# Side-chain swaps in an antibody Fv against a helix-turn-helix protein

The surface covered by the binder centred on an exposed loop and the start of the following helix, and extended to a second loop nearer the C-terminus. It belonged to a helix-turn-helix domain-containing protein from Hyphomicrobiales. All structures were computed, and every statement about binding is a prediction drawn from a modelled interface, not a measurement.

Target sequence: METIKEWRTAKGYSLDEAGALIGISGVQWHRYETGARKVSALKVMQMEALTGISCRDLRPDMFASLCKKDCAA

Starting Fv: VH: EVQLVESGGGLVQPGGSLRLSCAASEFTLSNYVMSWVRQAPGKGLEWVSVIYNNGKTAYADSVKGRFTISRDNSKNTLYLQMNSLRAEDTGVYYCARDSNDAFDYWGQGTLVTVSS VL: DIQMTQSPSSLSASVGDRVTITCQASQDVQTTLNWYQQKPGKAPKLLIFDATKLQTGVPSRFSASGSGTDFTFTISSLQPEDIATYYCHQTHSLPLTFGQGTRLEIK

Predicted starting complex, target first:
């Protein structure tokens, strides 16, 4: 399972560069990497599309029970 | 400047259907997460539905199975198809653009009245 | 679902007064909490996002604080044009939810 940090470092992005891809600061991106902040309901699909990390893994509290059509309501 | 203009509201009987439109200008709608929010007369705000950049959608439980959010990128327009309308769906419907996990631009709204 | 409870439901204050409105979330929403102003017959207007950050073009008399479950919105010196209903809004989890609103009147 690739983490947010592993994805970013594999791409060669700085925290600021990764954050810019979804319109947030590098500090905020770092908080996603450490788990100090969970990805919000409005960012979760952007993060999935960008990183390939499933919404079920990003926000298991909202999506852990989905088997198919991940993050669909 | 960024503008959102809703249309398609009106008077409809229970069980009827309406399609709301939200025309966006000065930004590309498909680059943003977009929501519909409604407000019953004299009441507070209620989130209805969201469409994400990748086309995935989510709905409030009160409208799930009856309402469909969609967009037409060639027309830069967001839609809400409302079926099986009920009296409790009466209200002003706003489209809103997400920026930084908040709705930074709202349209002026379109009134939907469901009454027999 | 995360319920957002505002206090008070309504208040009257004089021009120049310091006004404080609170918002309590039923679950931790971190800082993913916004404040909107809605004047009669108008769409809501974003004032504060990410719990504390002032939206561009919003006067500095508006401010907010808090994280987790307890949030506060303040108008430092009430102006006549601040007559409105104010809403808090969480975007941490679906469904997105608003507080019930606080109606502010000038006396």
């Amino acid at each position: 399972m690739e983490t947010i940090k592993e994805w970013r470092t594999a791409k060669g992005y700085s925290l600021d560069e990764a954050g810019a891809l979804i319109g947030i600061s590098g500090v905020q991106w770092h908080r996603y990497e450490t788990g100090a902040r969970k990805v919000s309901a409005l960012k979760v699909m952007q993060m999935e599309a960008l990183t390939g990390i499933s919404c079920r893994d990003l926000r298991p509290d909202m999506f852990a029970s989905l088997c198919k059509k991940d993050c669909a309501a | 400047e960024v503008q959102l203009v809703e249309s398609g509201g009106g008077l409809v009987q229970p069980g009827g259907s309406l399609r709301l439109s939200c025309a966006a200008s000065e930004f590309t709608l498909s680059n943003y997460v977009m929501s519909w929010v409604r407000q019953a007369p004299g009441k507070g705000l209620e989130w209805v539905s969201v469409i994400y950049n990748n086309g995935k959608t989510a709905y409030a439980d009160s409208v799930k199975g009856r309402f469909t959010i969609s967009r037409d990128n060639s027309k830069n327009t967001l839609y809400l198809q409302m079926n099986s309308l009920r009296a409790e769906d009466t209200g002003v419907y706003y489209c809103a653009r997400d920026s930084n996990d908040a709705f930074d631009y709202w349209g002026q709204g379109t009134l939907v009245t469901v009454s027999s | 679902d995360i319920q957002m409870t505002q206090s008070p439901s309504s208040l009257s204050a004089s021009v120049g007064d310091r006004v404080t409105i609170t918002c309590q979330a039923s679950q931790d929403v971190q800082t993913t909490l916004n404040w909107y102003q809605q004047k009669p017959g108008k769409a809501p207007k974003l004032l504060i996002f990410d719990a504390t950050k002032l939206q561009t073009g919003v006067p500095s008399r508006f401010s907010a604080s808090g994280s987790g479950t307890d949030f506060t919105f303040t108008i430092s010196s009430l102006q006549p044009e601040d007559i409105a209903t104010y809403y808090c809004h969480q975007t941490h989890s679906l469904p997105l939810t608003f507080g019930q609103g606080t109606r502010l009147e000038i006396k």

Heavy- and light-chain residues carry the prefixes H: and L:, target residues carry none, and numbering is sequential along each chain. Each mutant was built on and compared with the template, the best design up to that point.

## H:Y59D + L:S93F

H:Tyr59, in CDR-H2, had no steady target contact, while L:Ser93, in CDR-L3, hydrogen-bonded to Arg59. Following these swaps, the binder was predicted to bind more weakly, and the template was kept. H:Asp59 only grazed Lys69, and L:Phe93 lay against Met62. The new nonpolar contact may not have repaid the lost hydrogen bond, although the swaps were not separated.

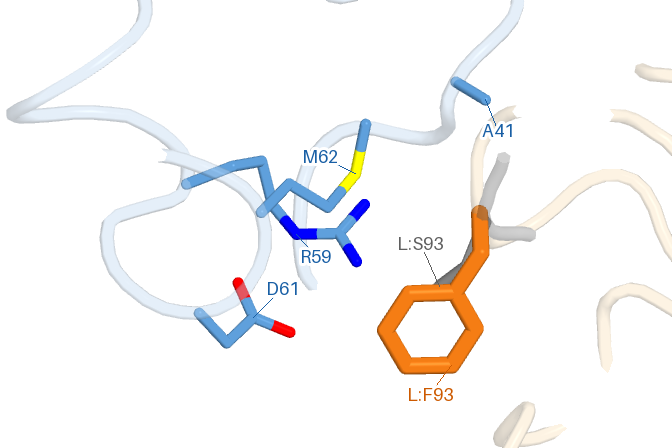
L:S93F near Arg59 and Met62, with the old side chain in gray, the new one in orange and target residues in blue. Each close-up shows one of several predicted models, with close polar atoms joined by dashes; a bond that most other predictions lack is treated as absent in the text.

## L:T91S

L:Thr91, in CDR-L3, made a main-chain hydrogen bond with Ala41 and rested against Leu42. What this swap did, in the model, was reduce binding, so it was dropped. L:Ser91 kept both interactions, leaving the result unexplained by contacts. Perhaps the threonine methyl group helped to fill space or steady the loop.

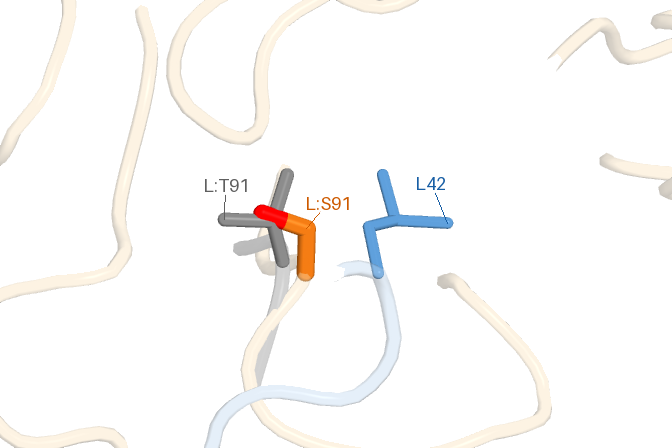
L:T91S beside Leu42.

## L:D50F

L:Asp50, in CDR-L2, formed a salt bridge with Arg37. With L:D50F applied, predicted binding was reduced, and the template stood. L:Phe50 packed against the same arginine. An aromatic ring can interact favourably with a guanidinium group, but here it was apparently a poor substitute for a countercharge.

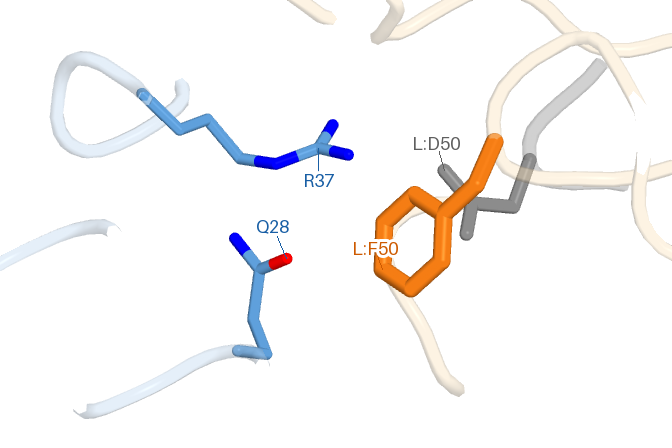
L:D50F with Gln28 and Arg37.

## L:T32V + L:L94E

L:Thr32, in CDR-L1, hydrogen-bonded to Arg37, and L:Leu94, in CDR-L3, touched Ala41. After these swaps, the binder was expected to bind far more loosely, and neither was retained. The complex could not be modelled with confidence, so no new contacts could be assigned. Removing a hydroxyl beside Arg37 or bringing a charge to a nonpolar contact could each have been costly.

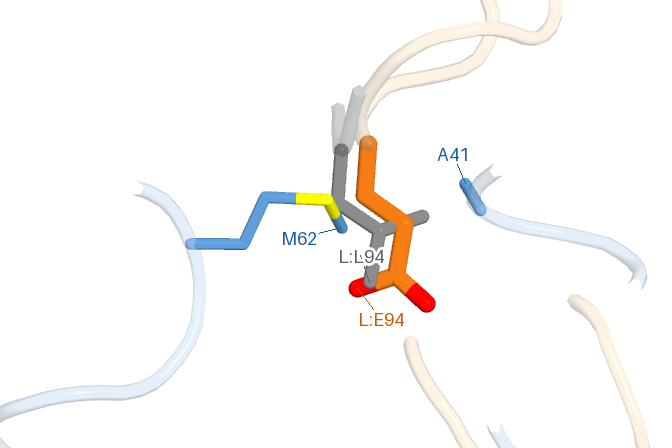
L:L94E with Ala41 and Met62.

## H:V33L + H:Y59L

H:Val33, in CDR-H1, lay at the edge of contact with Leu42 and Gln46, and H:Tyr59 had no stable partner. As for this pair, the binder ended up binding worse in the prediction, leaving the template unchanged. H:Leu33 packed against both target residues, H:Asn53 gained a hydrogen bond to Gln46, and H:Leu59 stayed out of contact. These gains did not account for the decline.

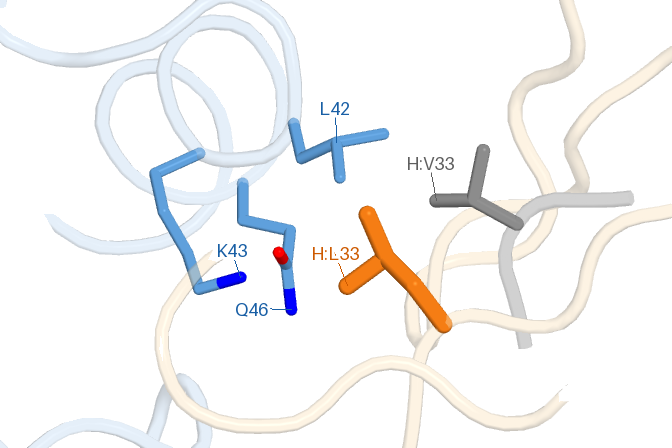
H:V33L facing Leu42, Lys43 and Gln46.

## L:T32E + L:H92E

L:Thr32 hydrogen-bonded to Arg37. L:His92, in CDR-L3, packed against Lys38 and Arg59, hydrogen-bonded to Arg59 through both side chain and backbone, and made a main-chain bond with Ala41. Following these swaps, modelled binding was weaker, and the mutant was set aside.

L:Glu32 formed a salt bridge with Arg37 and touched Ser40, while L:Glu92 formed one with Arg59, keeping the backbone bonds but losing the histidine's packing. Charge pairing alone was thus insufficient, possibly because long, flexible carboxylate side chains are costly to immobilise and strip of water.

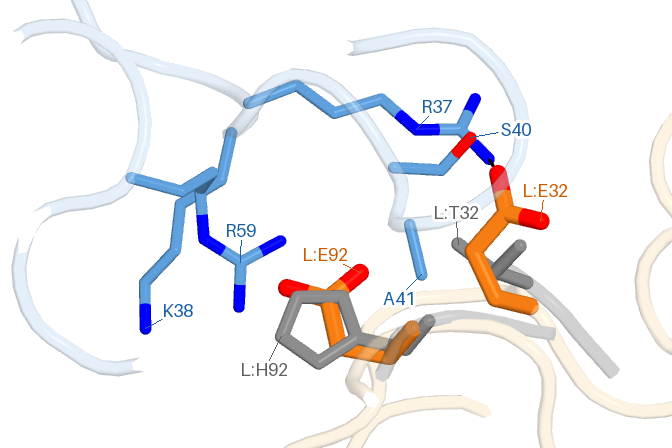
L:T32E + L:H92E among Arg37, Lys38, Ser40 and Arg59.

## H:V33M + H:N100Q

H:Val33 only brushed Leu42 and Gln46, as H:Asn100, in CDR-H3, did Gly23 and Lys43. What the pair did was lower predicted binding, and it was not carried forward. H:Met33 reached Leu42, Lys43 and Gln46 only marginally, and H:Gln100 had no steady contact. The longer side chains seemed to add flexibility without a firm interaction in return.

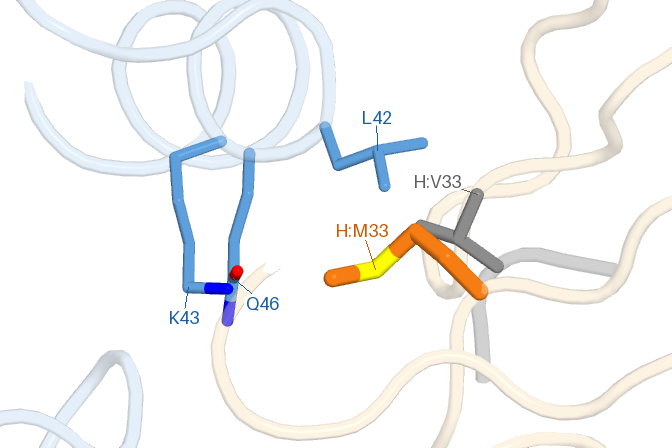
H:V33M near Leu42, Lys43 and Gln46.

## L:H92D

L:His92 lay against Lys38 and Arg59, with hydrogen bonds to Arg59 and the Ala41 backbone. With L:H92D applied, predicted binding was enhanced, and this mutant became the template. L:Asp92 preserved the backbone bonds and formed a salt bridge with Arg59. A short carboxylate plausibly suited this basic patch. Glutamate had made the same bridge, but its accompanying swap prevented a direct comparison.

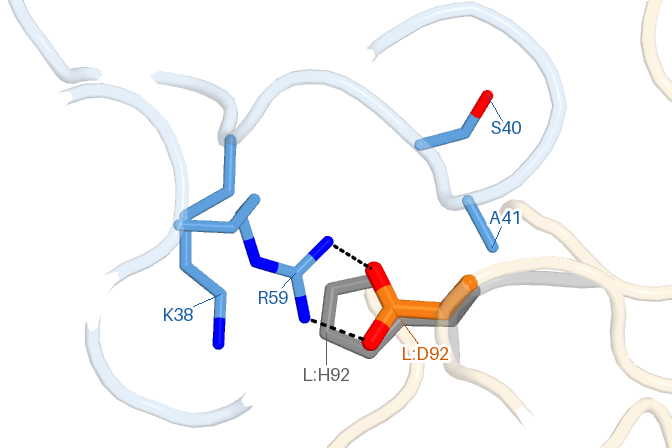
L:H92D with Lys38, Ala41 and Arg59.

## H:L29V + L:T32Y

H:Leu29, in CDR-H1, had no steady target contact, and L:Thr32 offered only its hydrogen bond to Arg37. After these swaps, the binder was predicted to bind more tightly, and both entered the template. L:Tyr32 kept a bond to Arg37, packed along Arg37, Lys38, Val39 and Ser40, and hydrogen-bonded to the backbone of Lys38 and Ser40. H:Val29 remained out of contact. A broad ring bearing a hydroxyl seemed well matched to the exposed loop, although the tyrosine was not tested alone.

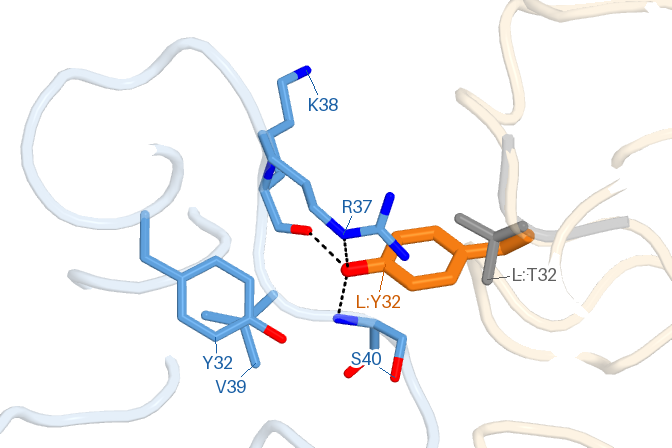
L:T32Y along the target loop from Arg37 to Ser40.

## H:K56V + H:D101Y

In the current template, H:Lys56, in CDR-H2, formed a salt bridge with Glu48 and bonded to the Cys71 backbone. H:Asp101, in CDR-H3, hydrogen-bonded to Ser40 and paired with Lys43. As for these swaps, the binder ended up with far worse predicted binding, and both were discarded. H:Val56 touched Met45, while H:Tyr101 packed against Ser40 and Lys43 and bonded to the target's Tyr32. The new contacts probably could not replace the charged and polar interactions lost on both sides.

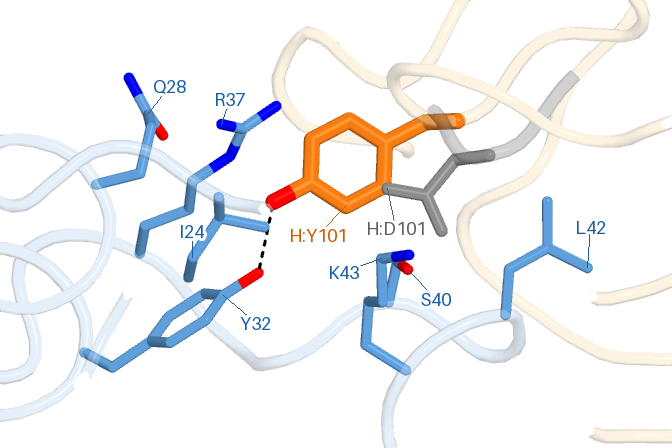
H:D101Y with the target's Tyr32, Ser40 and Lys43.

## L:Q30D + L:Y32D

L:Gln30, in CDR-L1, packed against Lys38 and bonded to its backbone, while L:Tyr32 covered the loop from Arg37 to Ser40. Following these swaps, the binder was expected to bind much more weakly, so the template was retained. L:Asp30 kept the backbone bond, and both it and L:Asp92 formed salt bridges with Lys38. L:Asp32 paired with Arg37 but lacked the tyrosine's packing and backbone bonds. That loss, perhaps compounded by crowded negative charges, was a plausible cause.

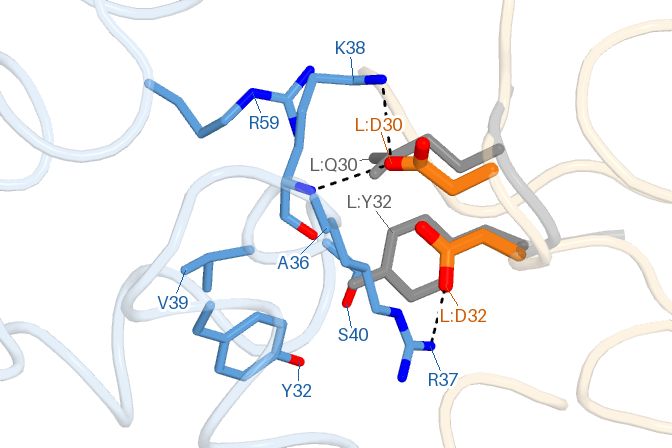
L:Q30D + L:Y32D beside Arg37, Lys38, Val39 and Ser40.

## H:N53Q + H:D98A

H:Asn53, in CDR-H2, now only skimmed Gln46, and H:Asp98, in CDR-H3, lay against Leu42. What these swaps did was boost modelled binding, and the mutant became the template. H:Gln53 and H:Ala98 made only marginal contact with the same partners, and H:Asp101 lost its salt bridge with Lys43. The contacts therefore gave no clear explanation, though removing a carboxylate from beside a leucine may have relieved a desolvation penalty.

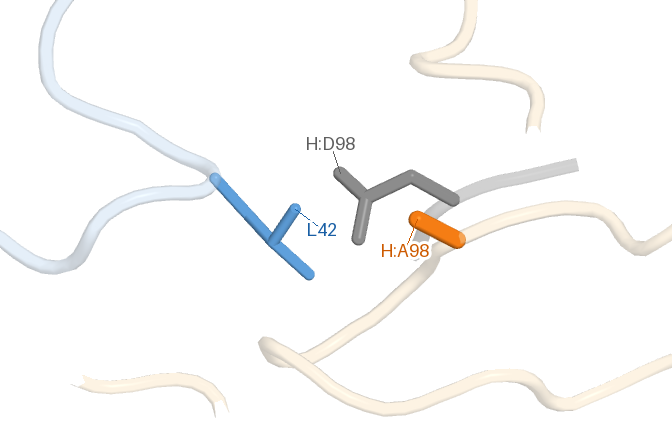
H:D98A next to Leu42.

## H:A98L + L:S93L

H:Ala98 scarcely reached Leu42, while L:Ser93 hydrogen-bonded to Arg59 and touched Met62. With this pair applied, predicted binding was reduced, and the template was unchanged. H:Leu98 packed against Leu42, and L:Leu93 kept only the Met62 contact. L:Tyr32 also lost touch with Val39, and L:Thr91 lost its bond to Ala41, suggesting that the added bulk had shifted the interface.

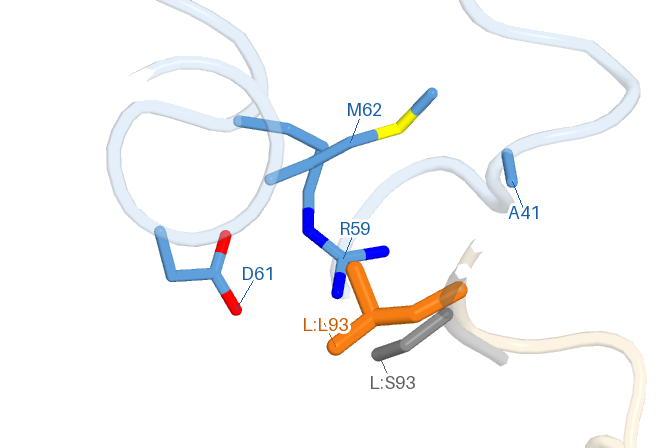
L:S93L near Arg59 and Met62.

## L:Q30V + L:T91W

L:Gln30 packed against Arg37 and Lys38 and bonded to the latter's backbone, while L:Thr91 engaged Ala41 and Leu42. After these swaps, the binder was predicted to bind far more loosely, and neither was kept. L:Val30 lost steady contact. L:Trp91 retained the threonine's interactions and reached Ser40, and H:Asp101 regained its salt bridge. However, L:Tyr32 lost its Val39 contact and Ser40 backbone bond, and L:Leu96 parted from Leu42, as though the indole had displaced its neighbours.

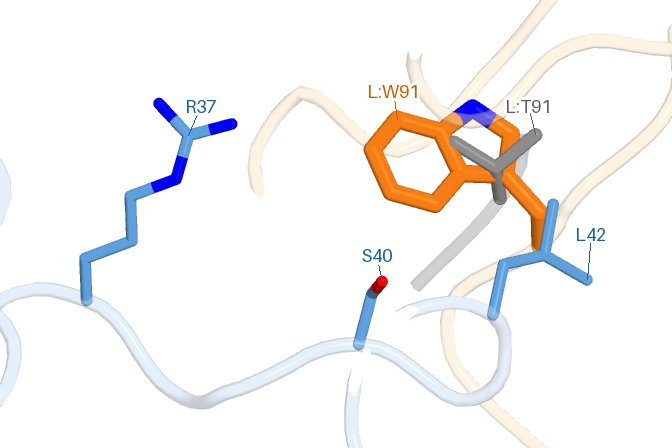
L:T91W among Arg37, Ser40 and Leu42.

## H:V50R + L:T91P

H:Val50, in CDR-H2, lightly touched Leu42, against which L:Thr91 packed while bonding to the Ala41 backbone. As for this pair, the binder ended up far worse in predicted binding, and the template stood. No reliable arrangement of the complex emerged. Arginine may have brought bulk and charge to a nonpolar site, and proline may have distorted CDR-L3, but their effects could not be distinguished.

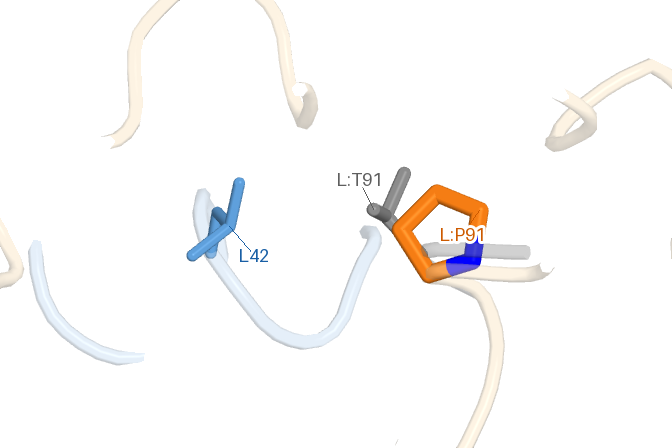
L:T91P beside Leu42.

## L:D92Y + L:L94I

L:Asp92 made backbone bonds to Ala41 and Arg59 and a salt bridge with Arg59, but also sat near the like-charged Asp61. L:Leu94 packed against Ala41 and Phe63. Following these swaps, the binder was predicted to bind about as strongly as before, and the template was kept. L:Tyr92 preserved the backbone bonds and packed against Lys38 and Arg59, while L:Ile94 lost Phe63 and L:Tyr32 lost Val39. Ring packing and relief of repulsion may have offset the lost salt bridge and contacts.

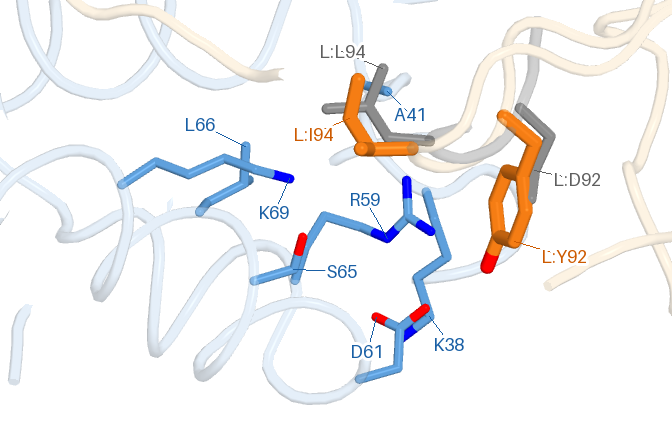
L:D92Y + L:L94I with Lys38, Ala41, Arg59 and Asp61.

## L:L96I

L:Leu96, in CDR-L3, rested against Leu42. What this swap did was leave predicted binding essentially as it was, so it was not adopted. L:Ile96 made the same contact, suggesting that either branching pattern could serve at this size.

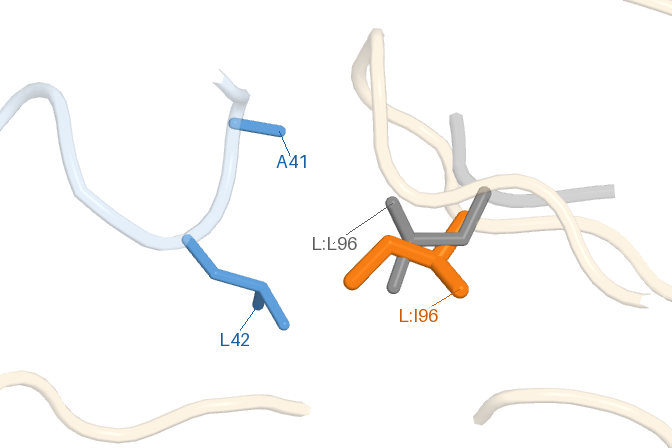
L:L96I with Ala41 and Leu42.

## The resulting design

The best design combined L:H92D, H:L29V + L:T32Y and H:N53Q + H:D98A. It was predicted to bind far better than the starting Fv, with a confidently modelled interface.

Final Fv: VH: EVQLVESGGGLVQPGGSLRLSCAASEFTVSNYVMSWVRQAPGKGLEWVSVIYQNGKTAYADSVKGRFTISRDNSKNTLYLQMNSLRAEDTGVYYCARASNDAFDYWGQGTLVTVSS VL: DIQMTQSPSSLSASVGDRVTITCQASQDVQTYLNWYQQKPGKAPKLLIFDATKLQTGVPSRFSASGSGTDFTFTISSLQPEDIATYYCHQTDSLPLTFGQGTRLEIK

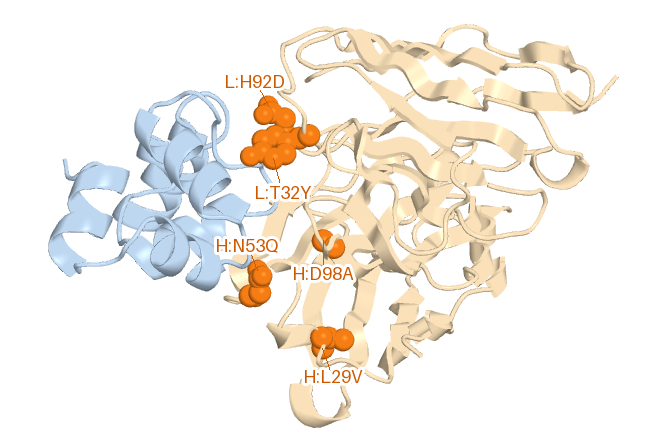
The whole final complex, with the target in pale blue, the binder in pale orange and side chains differing from the start as orange spheres.

## What the predictions favoured

The target segment from Arg37 to Leu42, together with Arg59, carried much of the interface. Along that segment, the predictions favoured combining packing with hydrogen bonds, as L:Tyr32 and L:Gln30 did, alongside a carboxylate at L:50 for Arg37. Near Arg59, aspartate outperformed histidine at L:92, tyrosine was comparable in a paired swap, and the preferred designs kept a small hydroxyl-bearing residue at L:93.

Ala41 offered backbone hydrogen bonds to L:91, L:92 and H:Tyr52, and a nonpolar contact to L:94. Around Leu42, the favoured side chains were modest and uncharged: threonine at L:91, leucine or isoleucine at L:96, valine at H:33 and H:50, and alanine at H:98. The best design also retained H:Lys56 opposite Glu48 and H:Asp101 beside Ser40 and Lys43.

Although much of the evidence came from paired swaps, the predictions argued against adding bulk around Leu42, trading established polar interactions for hydrophobic contact, and filling CDR-L1 with acidic residues merely because the facing loop was basic.